Client: The target is lysozyme from Enterobacteriaceae: MKSYEKLFRMPHWDQNGKLITEYINGATIDYGHLIANKKEFENYKDGITDTQANILFSKDIYEPVQAVRYNVKVKITQHEFDGLVMFAFNVGVSAFKKSSVLKIINNESSGNVKAAWYRFRYSQGTISRGLINRRRAEMAVFFNGVYFKI

The starting minibinder is: SVRRLHAILRAMYRYMPPDEFYDVLFDLAMLAVDSRNPELMEAVAEEYERLRARLEASGNPDVTPEQLEQIDEQAAALRRAAERLRRRRAQ

Here is the predicted structure of the unmutated complex.
Amino acid sequence: MKSYEKLFRMPHWDQNGKLITEYINGATIDYGHLIANKKEFENYKDGITDTQANILFSKDIYEPVQAVRYNVKVKITQHEFDGLVMFAFNVGVSAFKKSSVLKIINNESSGNVKAAWYRFRYSQGTISRGLINRRRAEMAVFFNGVYFKI
Amino acid sequence: SVRRLHAILRAMYRYMPPDEFYDVLFDLAMLAVDSRNPELMEAVAEEYERLRARLEASGNPDVTPEQLEQIDEQAAALRRAAERLRRRRAQ
Repeated sequence: MKSYEKLFRMPHWDQNGKLITEYINGATIDYGHLIANKKEFENYKDGITDTQANILFSKDIYEPVQAVRYNVKVKITQHEFDGLVMFAFNVGVSAFKKSSVLKIINNESSGNVKAAWYRFRYSQGTISRGLINRRRAEMAVFFNGVYFKI
Repeated sequence: SVRRLHAILRAMYRYMPPDEFYDVLFDLAMLAVDSRNPELMEAVAEEYERLRARLEASGNPDVTPEQLEQIDEQAAALRRAAERLRRRRAQ
């Protein structure tokens, strides 16, 4: 999981990856952890160590792991599990739980699961190449067990 | 054919910015994986390795060790996938 996320030890803006010194909406650190508010930003503004980064990632991945574990109702392989955790981590647990991706995997809806996966490609109202590439990497893990770094 | 693919990619990398060429390689990596074609996987891995060498040789200070490592990992992922497929089909 961590091998697919770029580690940023300093706060940056998710739109351009540039370092920031004050909290703004989109402030990000670690392996893509969205900083929720100014108070949290103050904890990270001088950077984080590898130990802090691993602790934060372990905390961030817990909810996506639980969401996949408890909401997937069919038997899946380890690489299928990993692909879904990557998806839930990136799009958010709430979006994952409501997704056609999950419903199709659970045999609760018909349709093309890849098309459903690709629906998660918009940033700020426009199609993002970066999000398409993330969906592709997640699907490579899920369908083929091939792990790319994004 | 793989030989024709290499010729096309090598022509493109001469005249295309490295970031755009990287996107082309990623698209081809996805195609290779989806097609379960070990020869295509190996061809794309070779082109990642060439890009890595080009970027390292450029002396461009904006090229980071992390970016080079990422390219190395993409090539390695494709080569591992190709090896798995070849081994499975040989049995």

Consultant: All structures and outcomes here are computed predictions, not measurements.

Client: Binder M30 rests against target R136 and F148, and binder V33 against target N144, V146 and F148. What is the binding consequence of M30Y+V33L?

Consultant: Reduced binding is predicted. The variant has no reliable placement on the target. Both side chains grow and may crowd the interface, though either could be responsible.

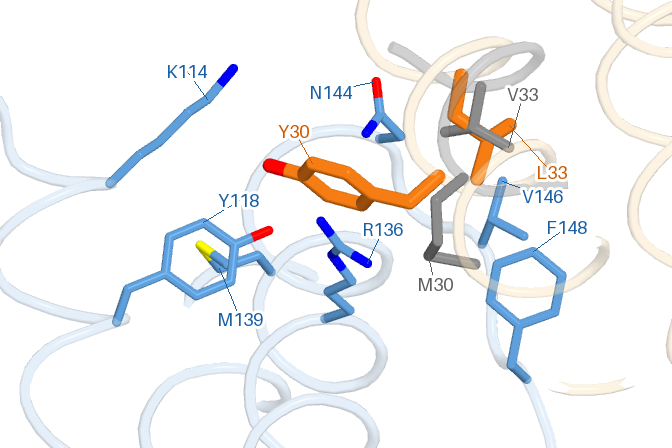
M30Y+V33L near target R136, N144, V146 and F148, with old side chains gray, new ones orange and target residues blue. These views use one predicted model apiece and draw its polar contacts as dashes; the text goes by what most predictions agree on, which may be fewer bonds.

Client: Binder A29 touches target F148, and binder R84 hydrogen-bonds to the backbone of target G145. What's the outcome of A29K+R84A?

Consultant: A predicted reduction, with no dependable bound structure. Lysine may be too long and polar beside that ring, and alanine cannot make the arginine's hydrogen bond.

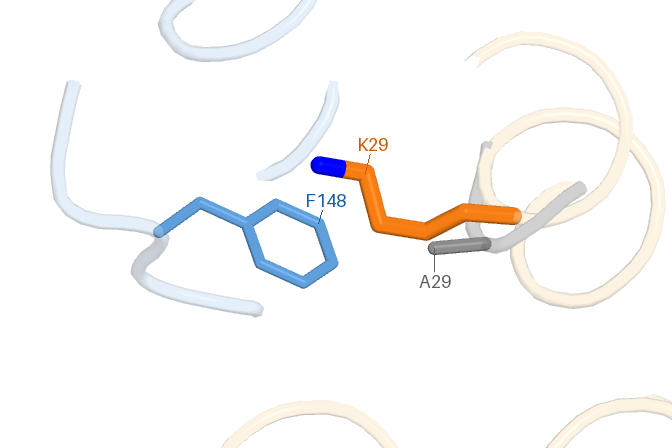
A29K beside target F148.

Client: Binder D27 forms salt bridges with target R129 and R136, while binder A77 meets target F148. Does D27N+A77D improve complementarity?

Consultant: No, modelled binding worsens, and the docking is uncertain. Plausibly, asparagine lacks the charge those arginines favor, while aspartate is uncomfortable against a hydrophobic ring.

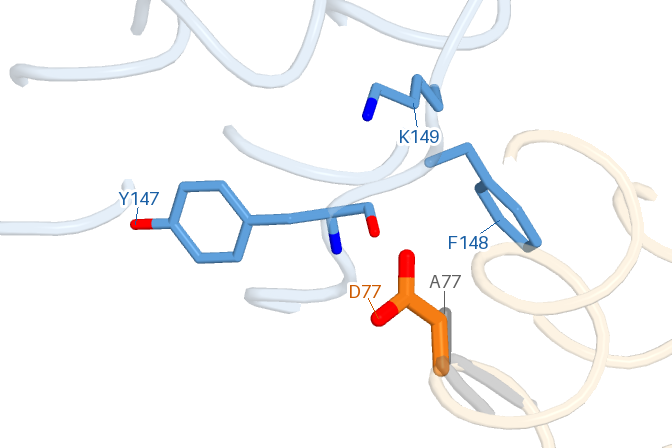
A77D overlaid on the baseline's pose, near target Y147, F148 and K149.

Client: At those same positions, facing the target's arginines and F148, how would you classify D27S+A77T?

Consultant: Predicted binding decreases. No convincing complex emerges. Serine also removes the charge, and branched threonine may fit the helix less well than alanine.

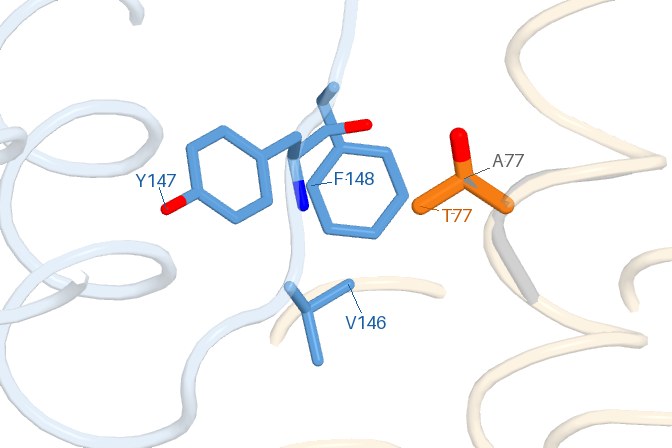
A77T overlaid on the baseline's pose, near target V146, Y147 and F148.

Client: Binder D34 pairs with target K114. Binder Q74 lies against target F148 and hydrogen-bonds to the target's K149 backbone. Does D34N+Q74R make a better binder?

Consultant: No, a worse one is predicted, so the starting design remains the baseline. Both mutations make the binder more positive near target lysines, but without a trustworthy structure the cause is unclear.

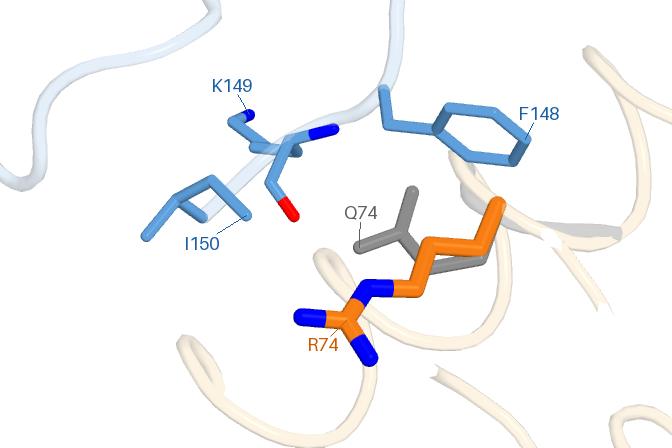
Q74R overlaid on the baseline's pose, near target F148, K149 and I150.

Client: Binder Y22 only grazes target K149, while binder Q74 contacts target F148 and K149. Can I order Y22R+Q74R without worrying about losing binding?

Consultant: Going by the prediction, yes: binding should improve greatly, and this becomes the baseline. Binder R74 keeps the backbone hydrogen bond and lies along both target F148 and K149, whereas binder R22 makes no lasting contact.

Elsewhere, binder Y48 reaches target F148, binder E73 gains a salt bridge to target K149, and binder V33 trades target F148 for A140. Binder D34 loses its bridge to target K114, and binder Q70 its hydrogen bond to target K149. Arginine's long chain may seat the target's tail better, but Q74R also appeared in the previous variant, so it cannot take the credit alone.

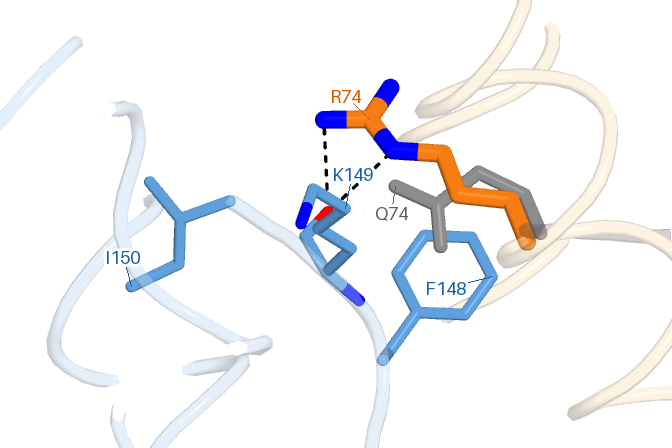
Q74R beside target F148, K149 and I150.

Client: Binder R36, in a loop, hydrogen-bonds to target N144, and binder Y48, in helix 3, touches target F148. What does R36K+Y48I do to binding?

Consultant: It is predicted to fall sharply, leaving no credible pose. Both replacements are shorter and may fail to reach their partners.

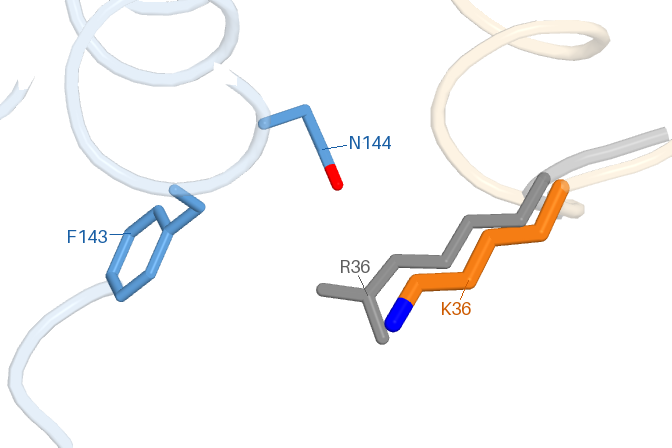
R36K overlaid on the baseline's pose, near target F143 and N144.

Client: With binder R36 bonded to target N144, and binder R74 along target F148 and K149, what's the outcome of R36D+R74F?

Consultant: A large predicted reduction. The bound arrangement is unresolved, but aspartate probably falls short of target N144, and phenylalanine's side chain cannot hydrogen-bond to the target backbone.

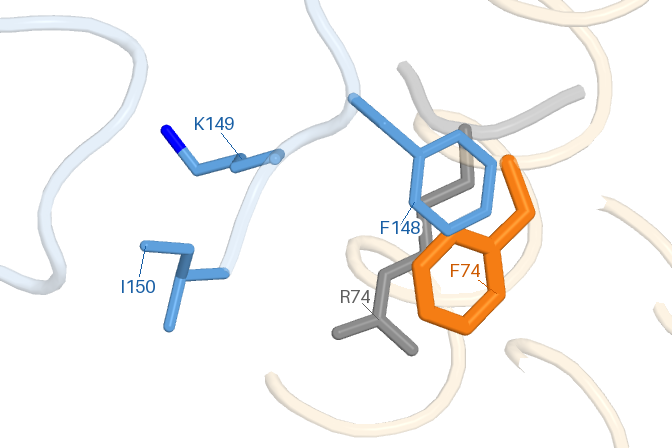
R74F overlaid on the baseline's pose, near target F148, K149 and I150.

Client: Binder D27 bridges target R129 and R136, and binder E66 just brushes target R9. Does D27N+E66D improve the fit?

Consultant: No, computed binding worsens greatly, with no reliable docking. I suspect the lost charge at binder position 27, although E66D could contribute.

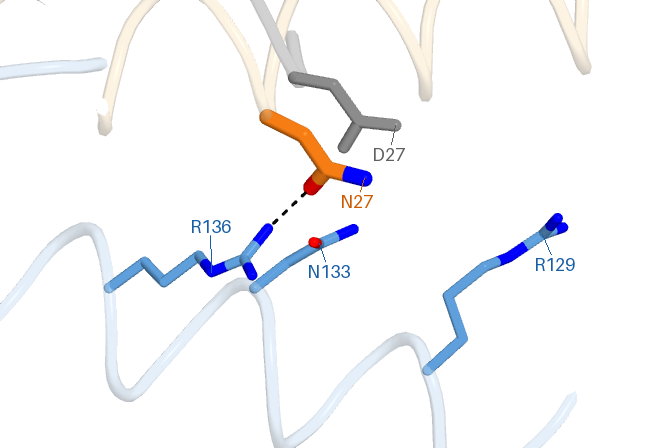
D27N beside target R129, N133 and R136.

Client: Binder F26 sits against target N133 and F148, and binder R74 against target F148 and K149. Is binding increased, decreased or unchanged with F26W+R74K?

Consultant: Greatly decreased, in the prediction. Binder W26 keeps both contacts and adds a hydrogen bond to target N133, but binder K74 hardly reaches its partners. Binder Q70 loses its bond to the target's I150 backbone, while binder D34 regains target K114. A looser hold on the target's tail may outweigh the gains.

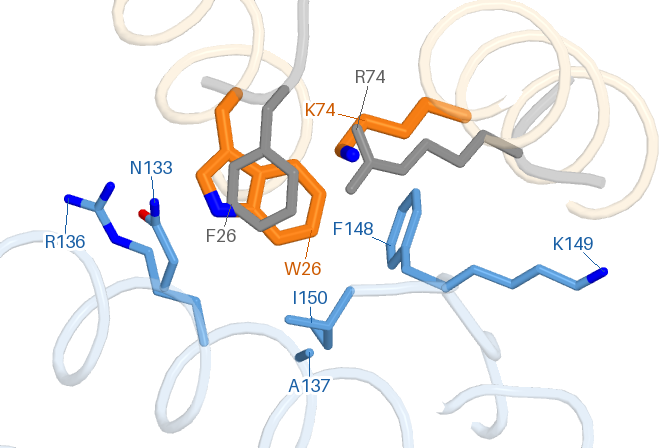
F26W+R74K near target N133, R136, F148, K149 and I150.

Client: In the baseline, binder D23 has no stable contact, and binder V33 touches target A140, N144 and V146. Does D23Q+V33I make a better binder?

Consultant: Yes, it is predicted to, and both mutations join the baseline. Binder Q23 leans on target R129 and hydrogen-bonds to target N133, while binder D27 now bridges only target R136. Binder I33 keeps valine's partners. Glutamine's reach, isoleucine's extra hydrophobic bulk, or both could explain the gain.

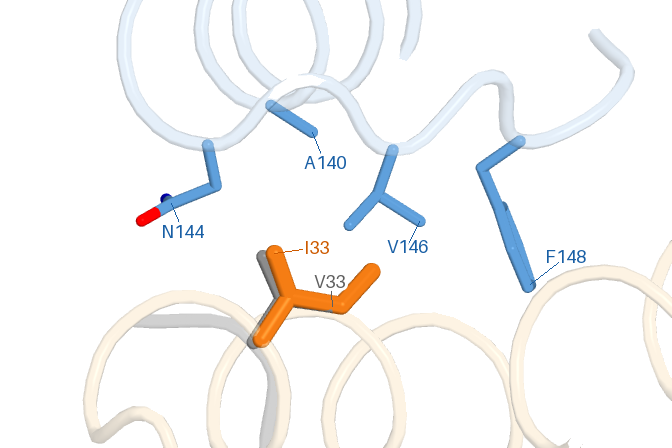
V33I beside target A140, N144, V146 and F148.

Client: Binder H6, in helix 1, makes no consistent contact, and binder D27 pairs with target R136. Is H6R+D27S safe to order?

Consultant: No, binding is expected to drop steeply. The variant finds no clear position on the target, plausibly because serine cannot replace the salt bridge.

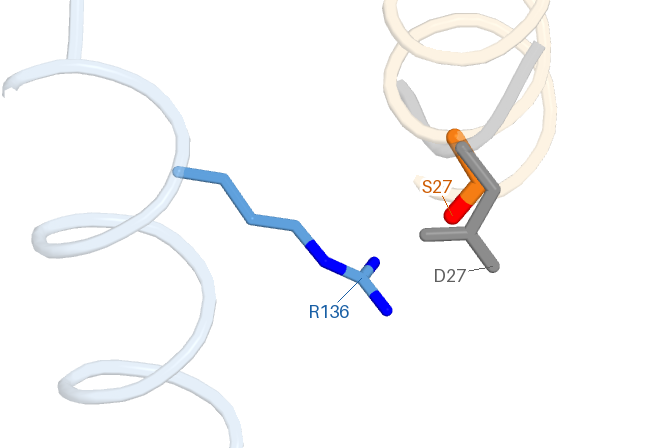
D27S overlaid on the baseline's pose, near target R136.

Client: Binder F26 nestles against target N133, R136 and F148, and binder R84 bonds to the target's G145 backbone. What is the consequence of F26L+R84T?

Consultant: Reduced predicted binding. Binder L26 only skims the target, T84 has no lasting contact, and Q23 loses its hydrogen bond. New hydrogen bonds from binder I33 and R36 to target N144 and F143, respectively, apparently don't make up for the smaller side chains.

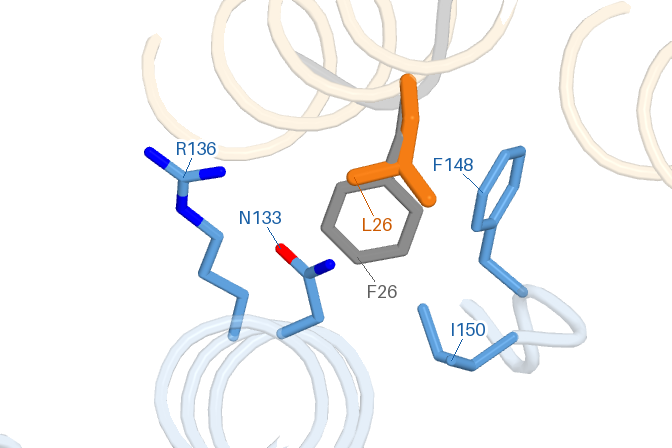
F26L beside target N133, R136, F148 and I150.

Client: Binder V2 has no regular target partner, while binder D27 has target R136. What's the outcome of V2A+D27S?

Consultant: A large reduction in predicted binding, without a well-defined complex. D27S has now fared badly alongside different mutations away from the interface, which points toward the missing carboxylate.

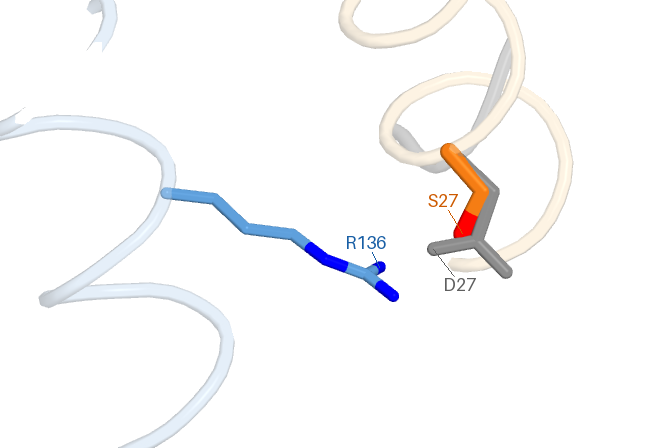
D27S and target R136, with the variant superimposed on the baseline.

Client: Binder M30 lies against target R136 and F148, and binder E73 against target K149. Does M30L+E73D improve complementarity?

Consultant: No, modelled binding is far worse. Yet binder L30 keeps both partners, and binder D73 adds a salt bridge to target K149. Binder F26 loses target R136, while binder R36 gains a bond to the target's F143 backbone. These contacts don't explain so large a drop.

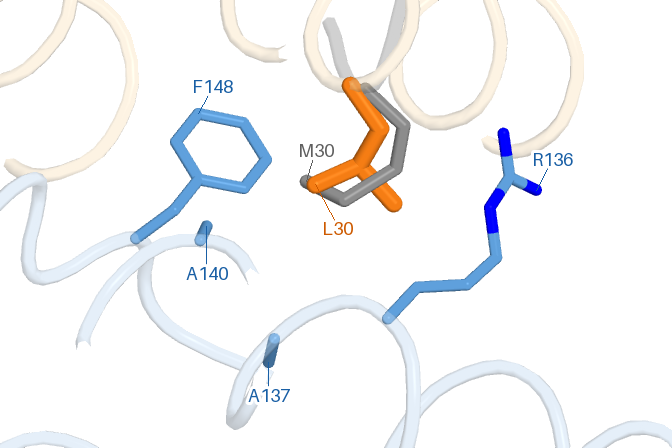
M30L beside target R136, A137, A140 and F148.

Client: Binder D27 bridges target R136, and binder A77 now only grazes target V146, Y147 and F148. How would you classify D27S+A77T on this baseline?

Consultant: Predicted binding decreases greatly, again with no dependable pose. The lost charge is the likeliest cause, though threonine may add to it.

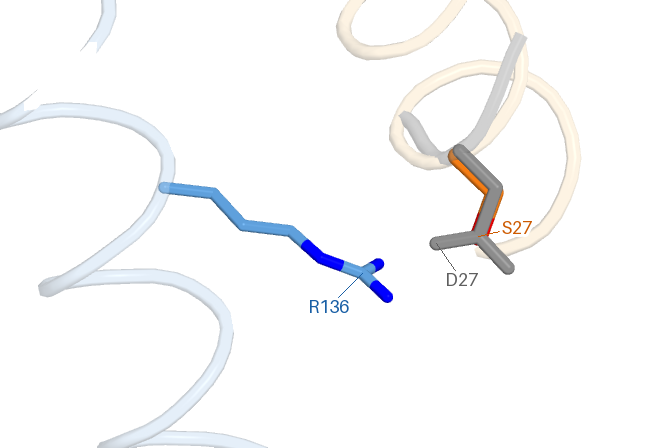
D27S near target R136, shown in the baseline's pose.

Client: Which design comes out best, and what does this target want?

Consultant: The best carries Y22R+D23Q+V33I+Q74R, with a confidently modelled interface and far better predicted binding than the start: SVRRLHAILRAMYRYMPPDEFRQVLFDLAMLAIDSRNPELMEAVAEEYERLRARLEASGNPDVTPEQLEQIDERAAALRRAAERLRRRRAQ

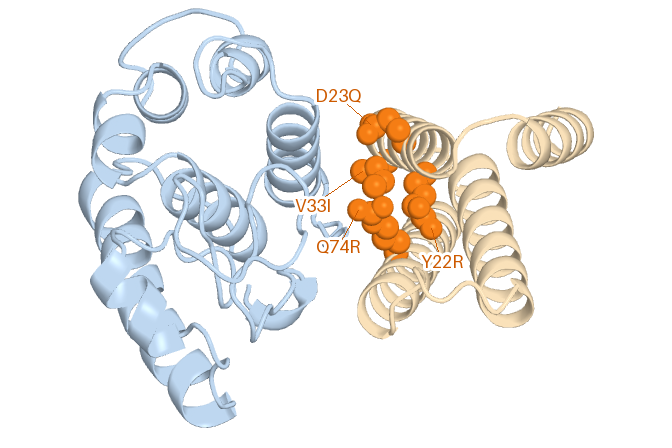
The final complex, with the target pale blue, the binder pale orange and mutated side chains as orange spheres.

Consultant: The predictions favor surrounding target F148 with binder F26, A29, M30, Y48, R74 and L78. On binder helix 2, they favor a negative charge at 27 for target R136, phenylalanine at 26, flexible methionine at 30, glutamine at 23 for target N133, and a branched hydrophobic residue at 33 for target A140 and V146. Long hydrogen-bonding side chains at binder 70, 74 and 84 hold the backbone of the target's tail, while binder R36 reaches target N144.

They disfavor neutralizing binder D27, resizing or reshaping F26 or M30, enlarging A29 or A77, and shortening R36, Y48, E73, R74 or R84. Every mutation came paired with another, so each single-position preference remains an inference.